A tryptophan in a loop of the ImmA/IrrE family metallo-endopeptidase from Francisella marked the site at which a 76-residue helical minibinder met its target. All structures and outcomes described here were computational predictions, and none was measured experimentally.

Target sequence: MTNEEVRKKANEVYKECSLKTPINLVKLANDLDYKVKISDLSNMDKDDLNTVSGAILYDDKTILIDSRQNPNRQRFTLAHEIGHLILNHRGSEDYSIDYRIQGQSERKEIEANIFASELLAPRDEVLEWAKKNKSDDGYVWLAKFVADFEISYQASEIRLETLGIPYV

Starting binder sequence: MSREEFEEAVRAFAYYVLANPEKFSDQEIVEIAAFAYKLYRARGLISEEFRRFLKRFIDRLKAELRRRKRERRARQ

A model of the two together, with the target as the first chain:
């Protein structure tokens, strides 16, 4: 899929499921017939640098999210795993594991990241939020965006920069 | 932990941050401010005096991040 096709798919899910920010991702996963479990996944790490962020157990219909992540990182990881489900990224195995470092340049991982970013912070909602929240100098406040959308610091910076919204 | 004890703990942490801004990265300040914003909006769970304190704390963190951004631009 192209990046724009992925964004369009995220927006369709947002509308069809009547979602609103901040998104109830556990409910969305449950609507897809998946359970969400947050637990320490360190026993699945490859090494000290390649720690597990999340996993999907397809036969068990379960998404695993590593509890060592802060809550907003857990939300991004959950949106990313939901992206794999919605975009039909399942291979031949009965599971998939997402690491913090390994595999991030793979096309399926890029698509899942684009899906997660668009779902958590939809373009039109972010633009509307910015109109209501920018000061006279045209800047918005990053901390308020993080709080209002409940997404991580890093994902928030990327989203605002991608949409051309200056921030402090 | 009681509400009063919680509010006292947050005040103590806030004063520490304000007294030692150089010990906190931009990311840490943003995350602290986001937490303070969420708490500020939880009107039924905090005292009004503490809510007013959180607003002042949030404004100070915003000013610190603006100061850091100006300093970076001045070095370019």
């Amino acid at each position: 899929m192209t990046n724009e096709e992925v964004r369009k798919k995220a927006n369709e899910v947002y509308k069809e499921c009547s979602l609103k920010t901040p998104i109830n991702l556990v409910k969305l996963a449950n609507d897809l017939d998946y359970k969400v479990k947050i637990s320490d996944l360190s026993n699945m790490d490859k090494d000290d640098l390649n720690t597990v962020s999340g996993a999907i157990l397809y036969d068990d219909k379960t998404i695993l999210i590593d509890s060592r992540q802060n809550p907003n990182r857990q939300r991004f990881t959950l949106a990313h795993e939901i992206g794999h489900l919605i975009l039909n990224h399942r291979g031949s195995e009965d599971y998939s594991i997402d690491y913090r470092i390994q595999g991030q340049s793979e096309r399926k991982e890029i698509e899942a990241n684009i899906f997660a970013s668009e779902l958590l912070a939809p373009r039109d909602e972010v633009l509307e939020w910015a109109k209501k929240n920018k000061s006279d100098d045209g800047y918005v406040w990053l901390a308020k965006f993080v709080a209002d959308f409940e997404i991580s610091y890093q994902a928030s910076e990327i989203r605002l920069e991608t949409l051309g919204i200056p921030y402090v | 932990m009681s509400r009063e004890e919680f509010e006292e703990a947050v005040r103590a942490f806030a004063y520490y941050v304000l007294a030692n801004p150089e010990k906190f990265s931009d990311q840490e300040i943003v995350e602290i401010a986001a937490f303070a914003y969420k708490l500020y909006r939880a009107r039924g769970l905090i005292s009004e005096e503490f809510r007013r304190f959180l607003k002042r704390f949030i404004d100070r963190l915003k000013a610190e991040l603006r100061r850091r951004k100006r300093e970076r631009r001045a070095r370019q």

In the starting complex, that tryptophan, Trp141, lay against binder Ala33 in helix 2 and Ile58 and Lys62 in helix 3. Binder Gln27, Val30 and Ala34 covered a neighbouring patch formed by target Leu142, Ala143, Val146, Ala147 and Tyr153. Binder Lys38, Arg41 and Arg66 formed salt bridges with target Glu150, Asp148 and Asp137, respectively. Each design was made from, and compared with, the best one so far, termed the baseline.

The change K62E, in helix 3, was predicted to strengthen binding. Glutamate rested on target Trp141 as lysine had, but the surroundings shifted. Binder Tyr37 gained a hydrogen bond to Trp141 and contact with target Ala143, and binder Leu65 reached the tryptophan, while Ile58, Lys38 and Lys69 of the binder gave up contacts. Removing a positive charge beside the indole ring may have favored this rearrangement. K62E was carried forward.

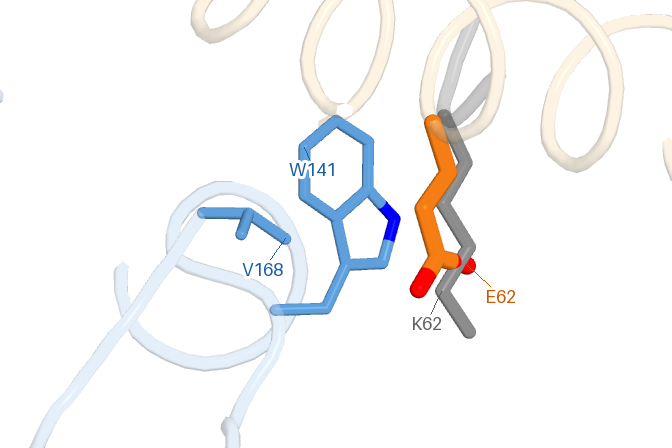
K62E beside target Trp141 and Val168, with the old side chain in gray, the new one in orange and target residues in blue. In every panel, a dashed line is a polar contact in that particular model; the text goes by what most predictions agree on, which may be fewer bonds.

E62V left predicted binding about the same. Valine kept the contact with target Trp141; binder Ile58 returned to that ring as Ala33 and Leu65 withdrew, and the hydrogen bond from binder Tyr37 disappeared. A negative charge therefore seemed unnecessary at position 62. The baseline retained Glu62.

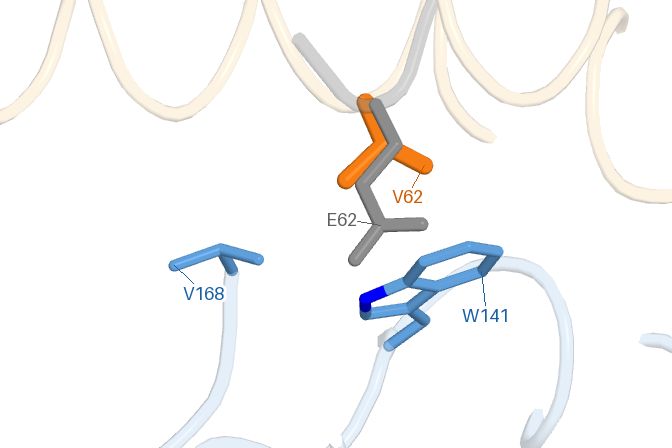
E62V shown with target Trp141 and Val168.

The predicted effect of E62A was negative. Alanine still touched target Trp141, and binder Lys69 regained a hydrogen bond to the backbone of target Tyr167, so the contacts alone did not explain the decline. A lone methyl group may have covered too little of the indole.

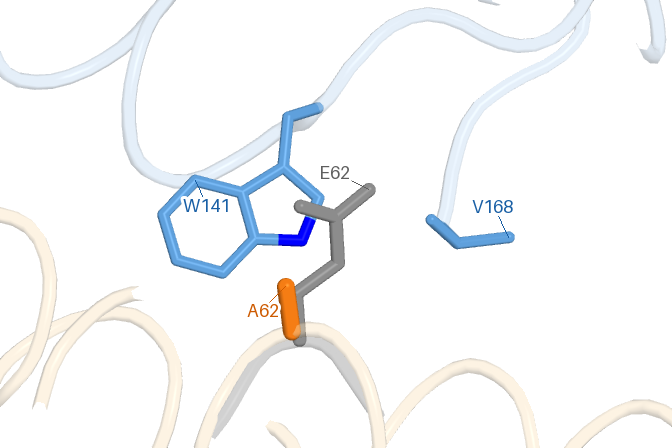
E62A next to target Trp141 and Val168.

L65Y, a turn farther along helix 3, was comparable to the baseline by the score. Leucine had leaned on target Trp141, whereas tyrosine met target Val168. Binder Glu31 gained a hydrogen bond to target Asn70, but binder Tyr37 lost its bond to Trp141 and binder Lys69 left target Tyr139. The gains and losses plausibly cancelled, and Leu65 stayed.

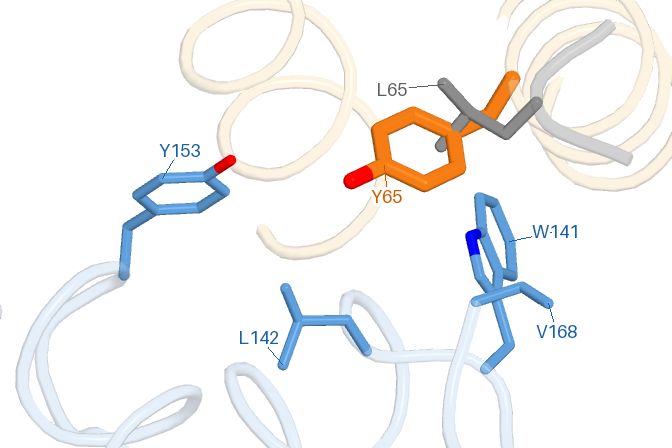
L65Y among target Trp141, Leu142, Tyr153 and Val168.

In helix 2, Q27L was predicted to weaken binding greatly. Glutamine had lain against target Tyr153 while hydrogen bonding to target Gln154. With leucine, the binder could not be placed reliably, so no new contacts could be assigned. Leucine has a similar size but no amide, which suggested that the polar tip mattered here.

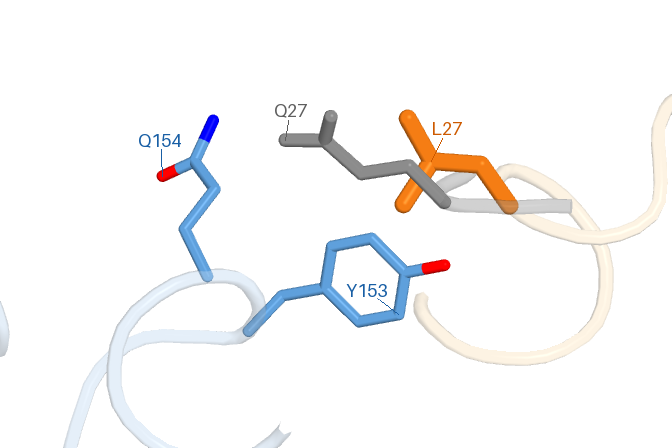
Q27L with target Tyr153 and Gln154.

The A33W design was far inferior by the score. Alanine had sat directly against target Trp141, and its replacement left the arrangement of the complex uncertain. A second indole probably could not fit where helix 2 approached the target's tryptophan so closely.

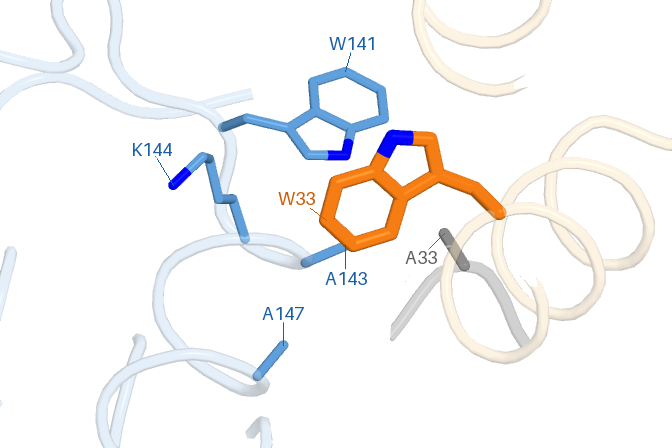
A33W with target Trp141, Ala143, Lys144 and Ala147.

Q27I had a strongly negative predicted effect. Isoleucine preserved contact with target Tyr153 but could not supply the hydrogen bond to target Gln154. Taken with the leucine result, this implied that an aliphatic side chain was a poor substitute for glutamine, even when it reached the aromatic ring.

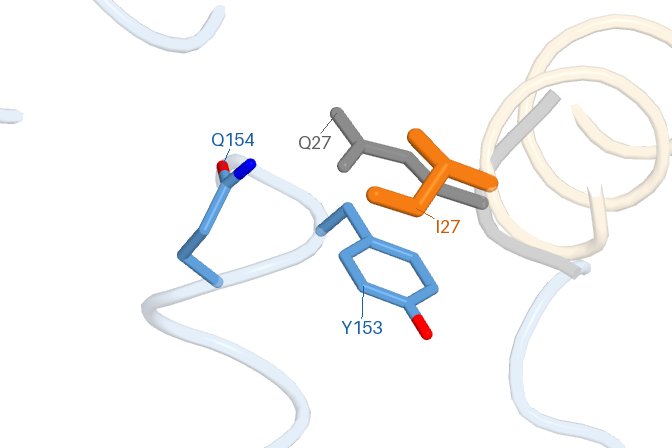
Q27I beside target Tyr153 and Gln154.

For E62Q, the predicted effect was neutral. Glutamine lay on target Trp141 much as glutamate had, although binder Tyr37 lost its hydrogen bond to that residue and binder Lys69 parted from target Tyr139. That an uncharged side chain of the same shape served equally well again argued against a need for the acid.

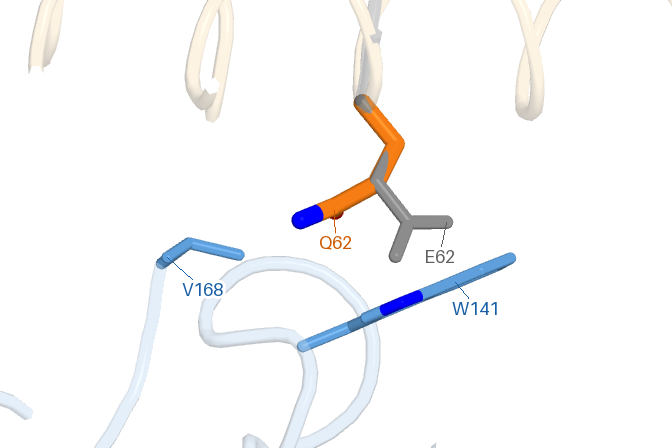
E62Q alongside target Trp141 and Val168.

E62F was predicted neither to strengthen nor to weaken binding appreciably. The phenyl ring kept contact with target Trp141 and extended to target Ala143. Binder Ala34 and Lys38 gained contacts with target Ala143 and Ala147, respectively, but binder Ala33 and Tyr37 came away from the tryptophan. The added bulk appeared to redistribute packing without improving it, and Glu62 remained.

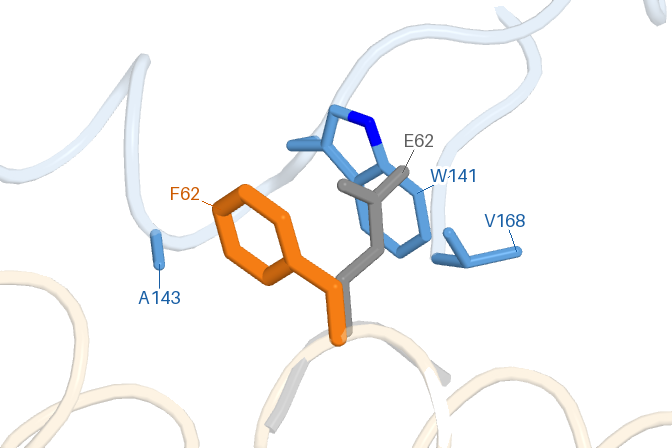
E62F with target Trp141, Ala143 and Val168.

R41G, in helix 2, was about level with the baseline by the score. Arginine had formed a salt bridge with target Asp148 while lying close to the positive charge of target Lys144. Glycine made no persistent contact, and binder Lys38 settled against target Ala147. The salt bridge may have been worth little because the nearby repulsion offset it. The change was not kept.

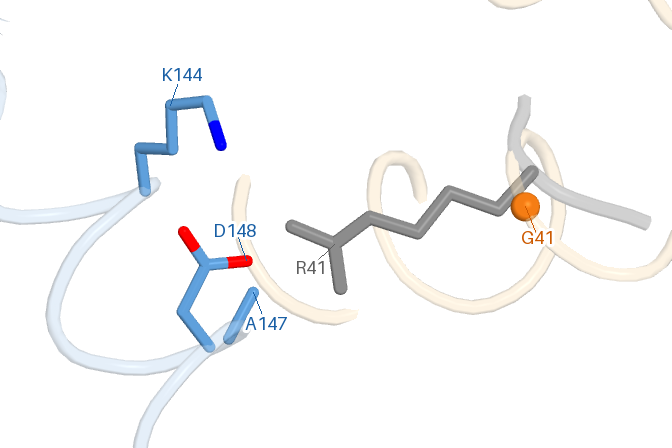
R41G near target Lys144, Ala147 and Asp148.

At the same position, R41Q had a positive predicted effect. Glutamine replaced the salt bridge to target Asp148 with a hydrogen bond and brought no positive charge near target Lys144. Binder Ala34 also gained contact with target Ala143, and binder Lys38 with target Ala147. A neutral amide presumably suited this mixed-charge surface by removing the repulsion while, unlike glycine, still engaging the aspartate. R41Q joined K62E in the baseline.

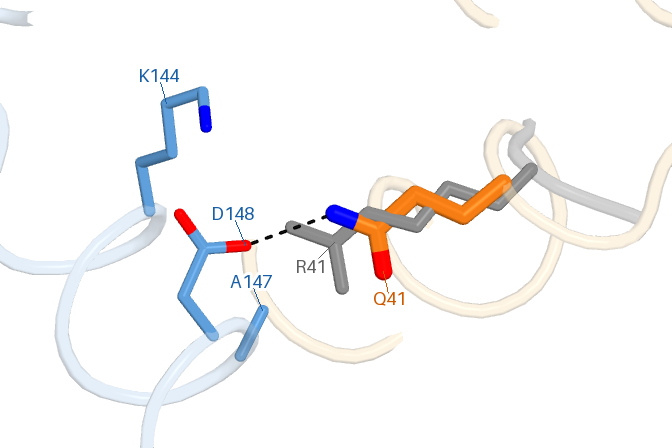
R41Q near target Lys144, Ala147 and Asp148.

Y37L made little difference to predicted binding. Leucine touched the same target residues as tyrosine, namely Trp141, Ala143, Lys144 and Ala147, without the hydrogen bond to the tryptophan. Binder Ile58 and Lys69 picked up contacts with target Trp141 and Val168, respectively, while binder Ala34 left target Ala143. Nonpolar coverage seemed to be the main contribution of position 37. Tyrosine was retained.

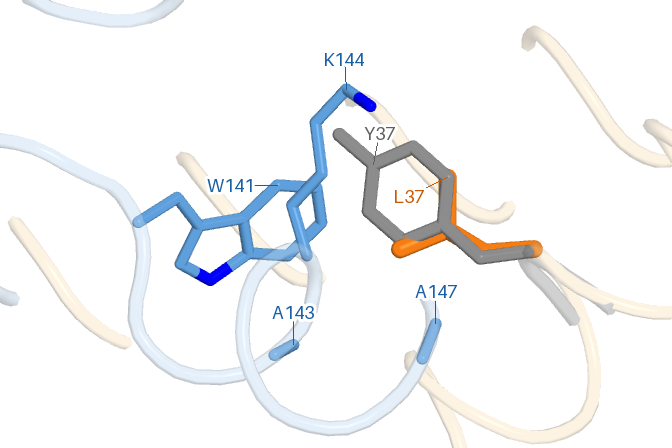
Y37L among target Trp141, Ala143, Lys144 and Ala147.

The Q41F design was inferior by the score. Phenylalanine gave up the hydrogen bond to target Asp148 and found no lasting contact in exchange. Binder Ala34 and Tyr37 also lost their respective contacts with target Ala143 and Ala147. A large hydrophobic ring was probably ill matched to this charged part of the site.

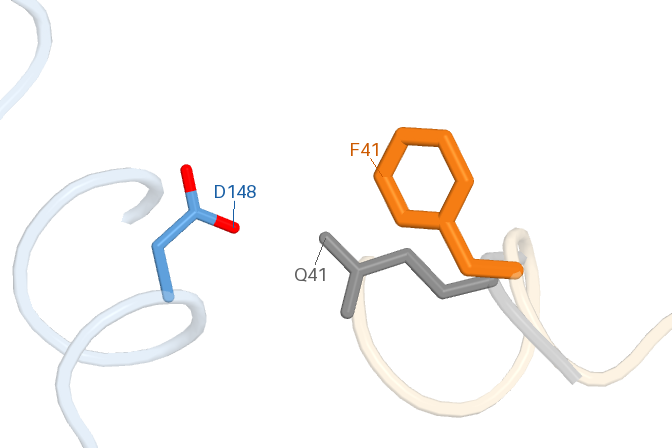
Q41F shown with target Asp148.

E31K, a charge reversal in helix 2, was predicted to weaken binding. Both glutamate and lysine only grazed target Tyr153, and the sole difference elsewhere was a new contact between binder Lys69 and target Val168. These contacts did not account for the result; longer-range electrostatics or an effect within the binder remained possible.

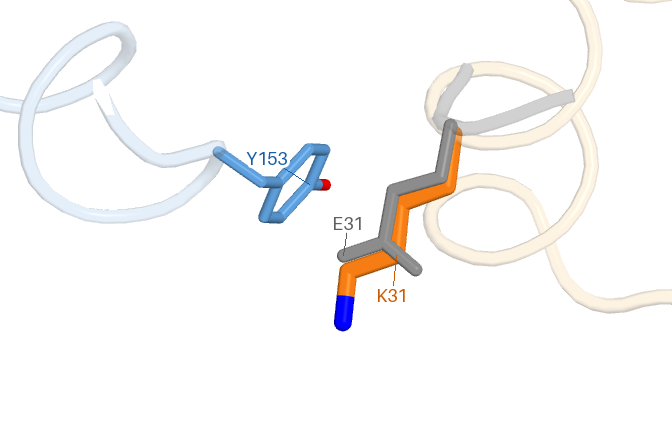
E31K beside target Tyr153.

With A33E, the predicted effect was negative. Glutamate touched target Ala143 instead of Trp141. Binder Tyr37 lost both its packing and its hydrogen bond with the tryptophan, along with its contact with target Ala147, although binder Arg66 now reached the indole. As with A33W, a larger side chain seemed to disturb a close fit that alanine allowed.

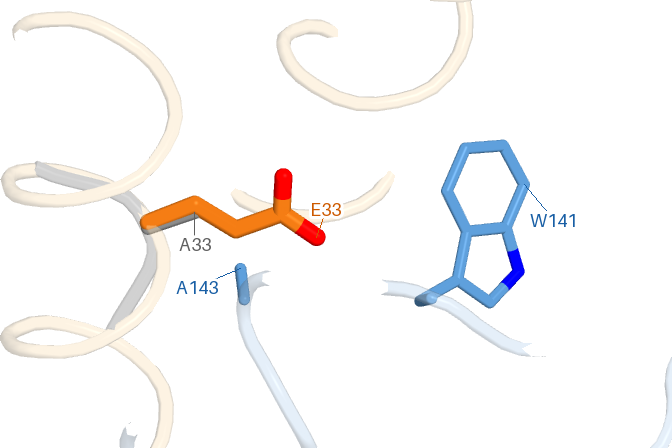
A33E with target Trp141 and Ala143.

L65M was superior to the baseline by the score. Methionine maintained leucine's contact with target Trp141, and binder Val30 now reached that ring as well, while the hydrogen bond from binder Tyr37 was lost. The flexible, unbranched side chain may have fitted the indole better than leucine, or than tyrosine, which had moved off it. L65M was carried forward.

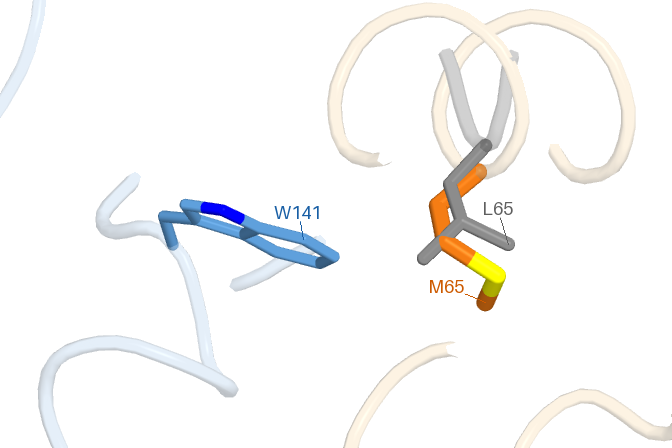
L65M next to target Trp141.

The predicted effect of Y37I was negligible. Isoleucine kept tyrosine's contacts with target Ala143, Lys144 and Ala147 but no longer reached Trp141, and binder Lys69 gained contact with target Val168. Together with Y37L, this suggested that several sizeable hydrophobic residues could cover this stretch of target helix. The baseline was unchanged.

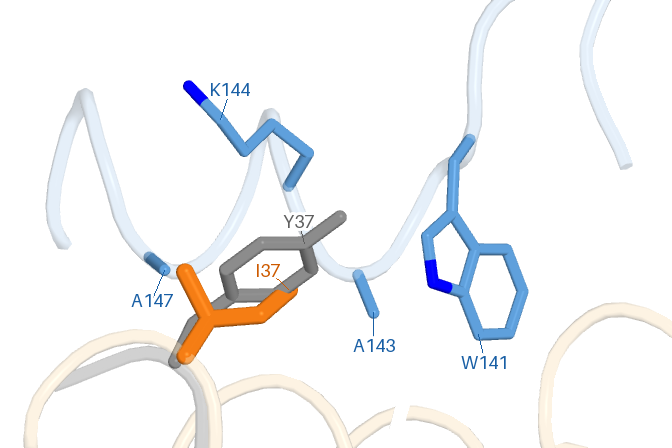
Y37I among target Trp141, Ala143, Lys144 and Ala147.

The best design overall was R41Q/K62E/L65M. It was far superior to the starting binder by the score, and its interface was predicted with confidence.

Final binder sequence: MSREEFEEAVRAFAYYVLANPEKFSDQEIVEIAAFAYKLYQARGLISEEFRRFLKRFIDRLEAEMRRRKRERRARQ

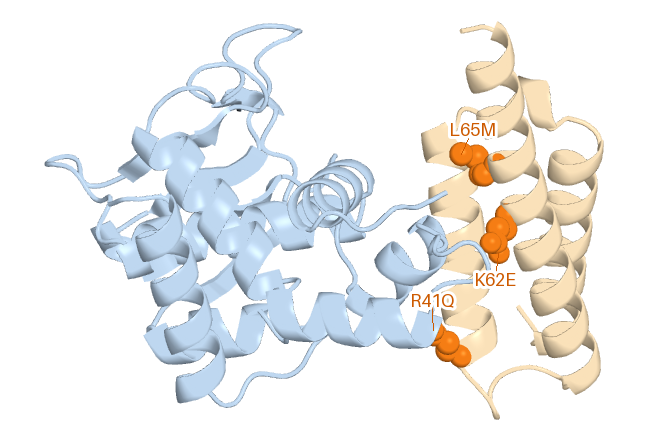
The whole final complex, with the target in pale blue, the binder in pale orange and the side chains that differ from the start as orange spheres.

Taken together, the predictions favored a binder that enclosed target Trp141 from both helices, using Val30, Ala33, Tyr37, Glu62 and Met65. Position 33 did best kept small, and methionine was preferred at 65. Position 62 accepted glutamate, glutamine, valine or phenylalanine, pointing to a side chain larger than alanine and without positive charge. Position 37 accepted tyrosine, leucine or isoleucine, and its hydrogen bond appeared dispensable. Binder Val30 and Ala34 covered the adjoining nonpolar patch, Lys38 and Arg66 paired with target Glu150 and Asp137, and binder Lys69 met target Tyr139 and the Tyr167 backbone, although none of these positions was varied.

Around this core, the predictions favored glutamine at binder position 41, facing target Asp148, and at 27, against target Tyr153. The hydrogen bond from binder Gln27 to target Gln154 was absent from the final model, so it may not fully explain that preference. The choices to avoid, as modelled, were leucine or isoleucine at 27 and tryptophan at 33 above all, followed by glutamate at 33, lysine at 31, arginine or phenylalanine at 41, and lysine or alanine at 62.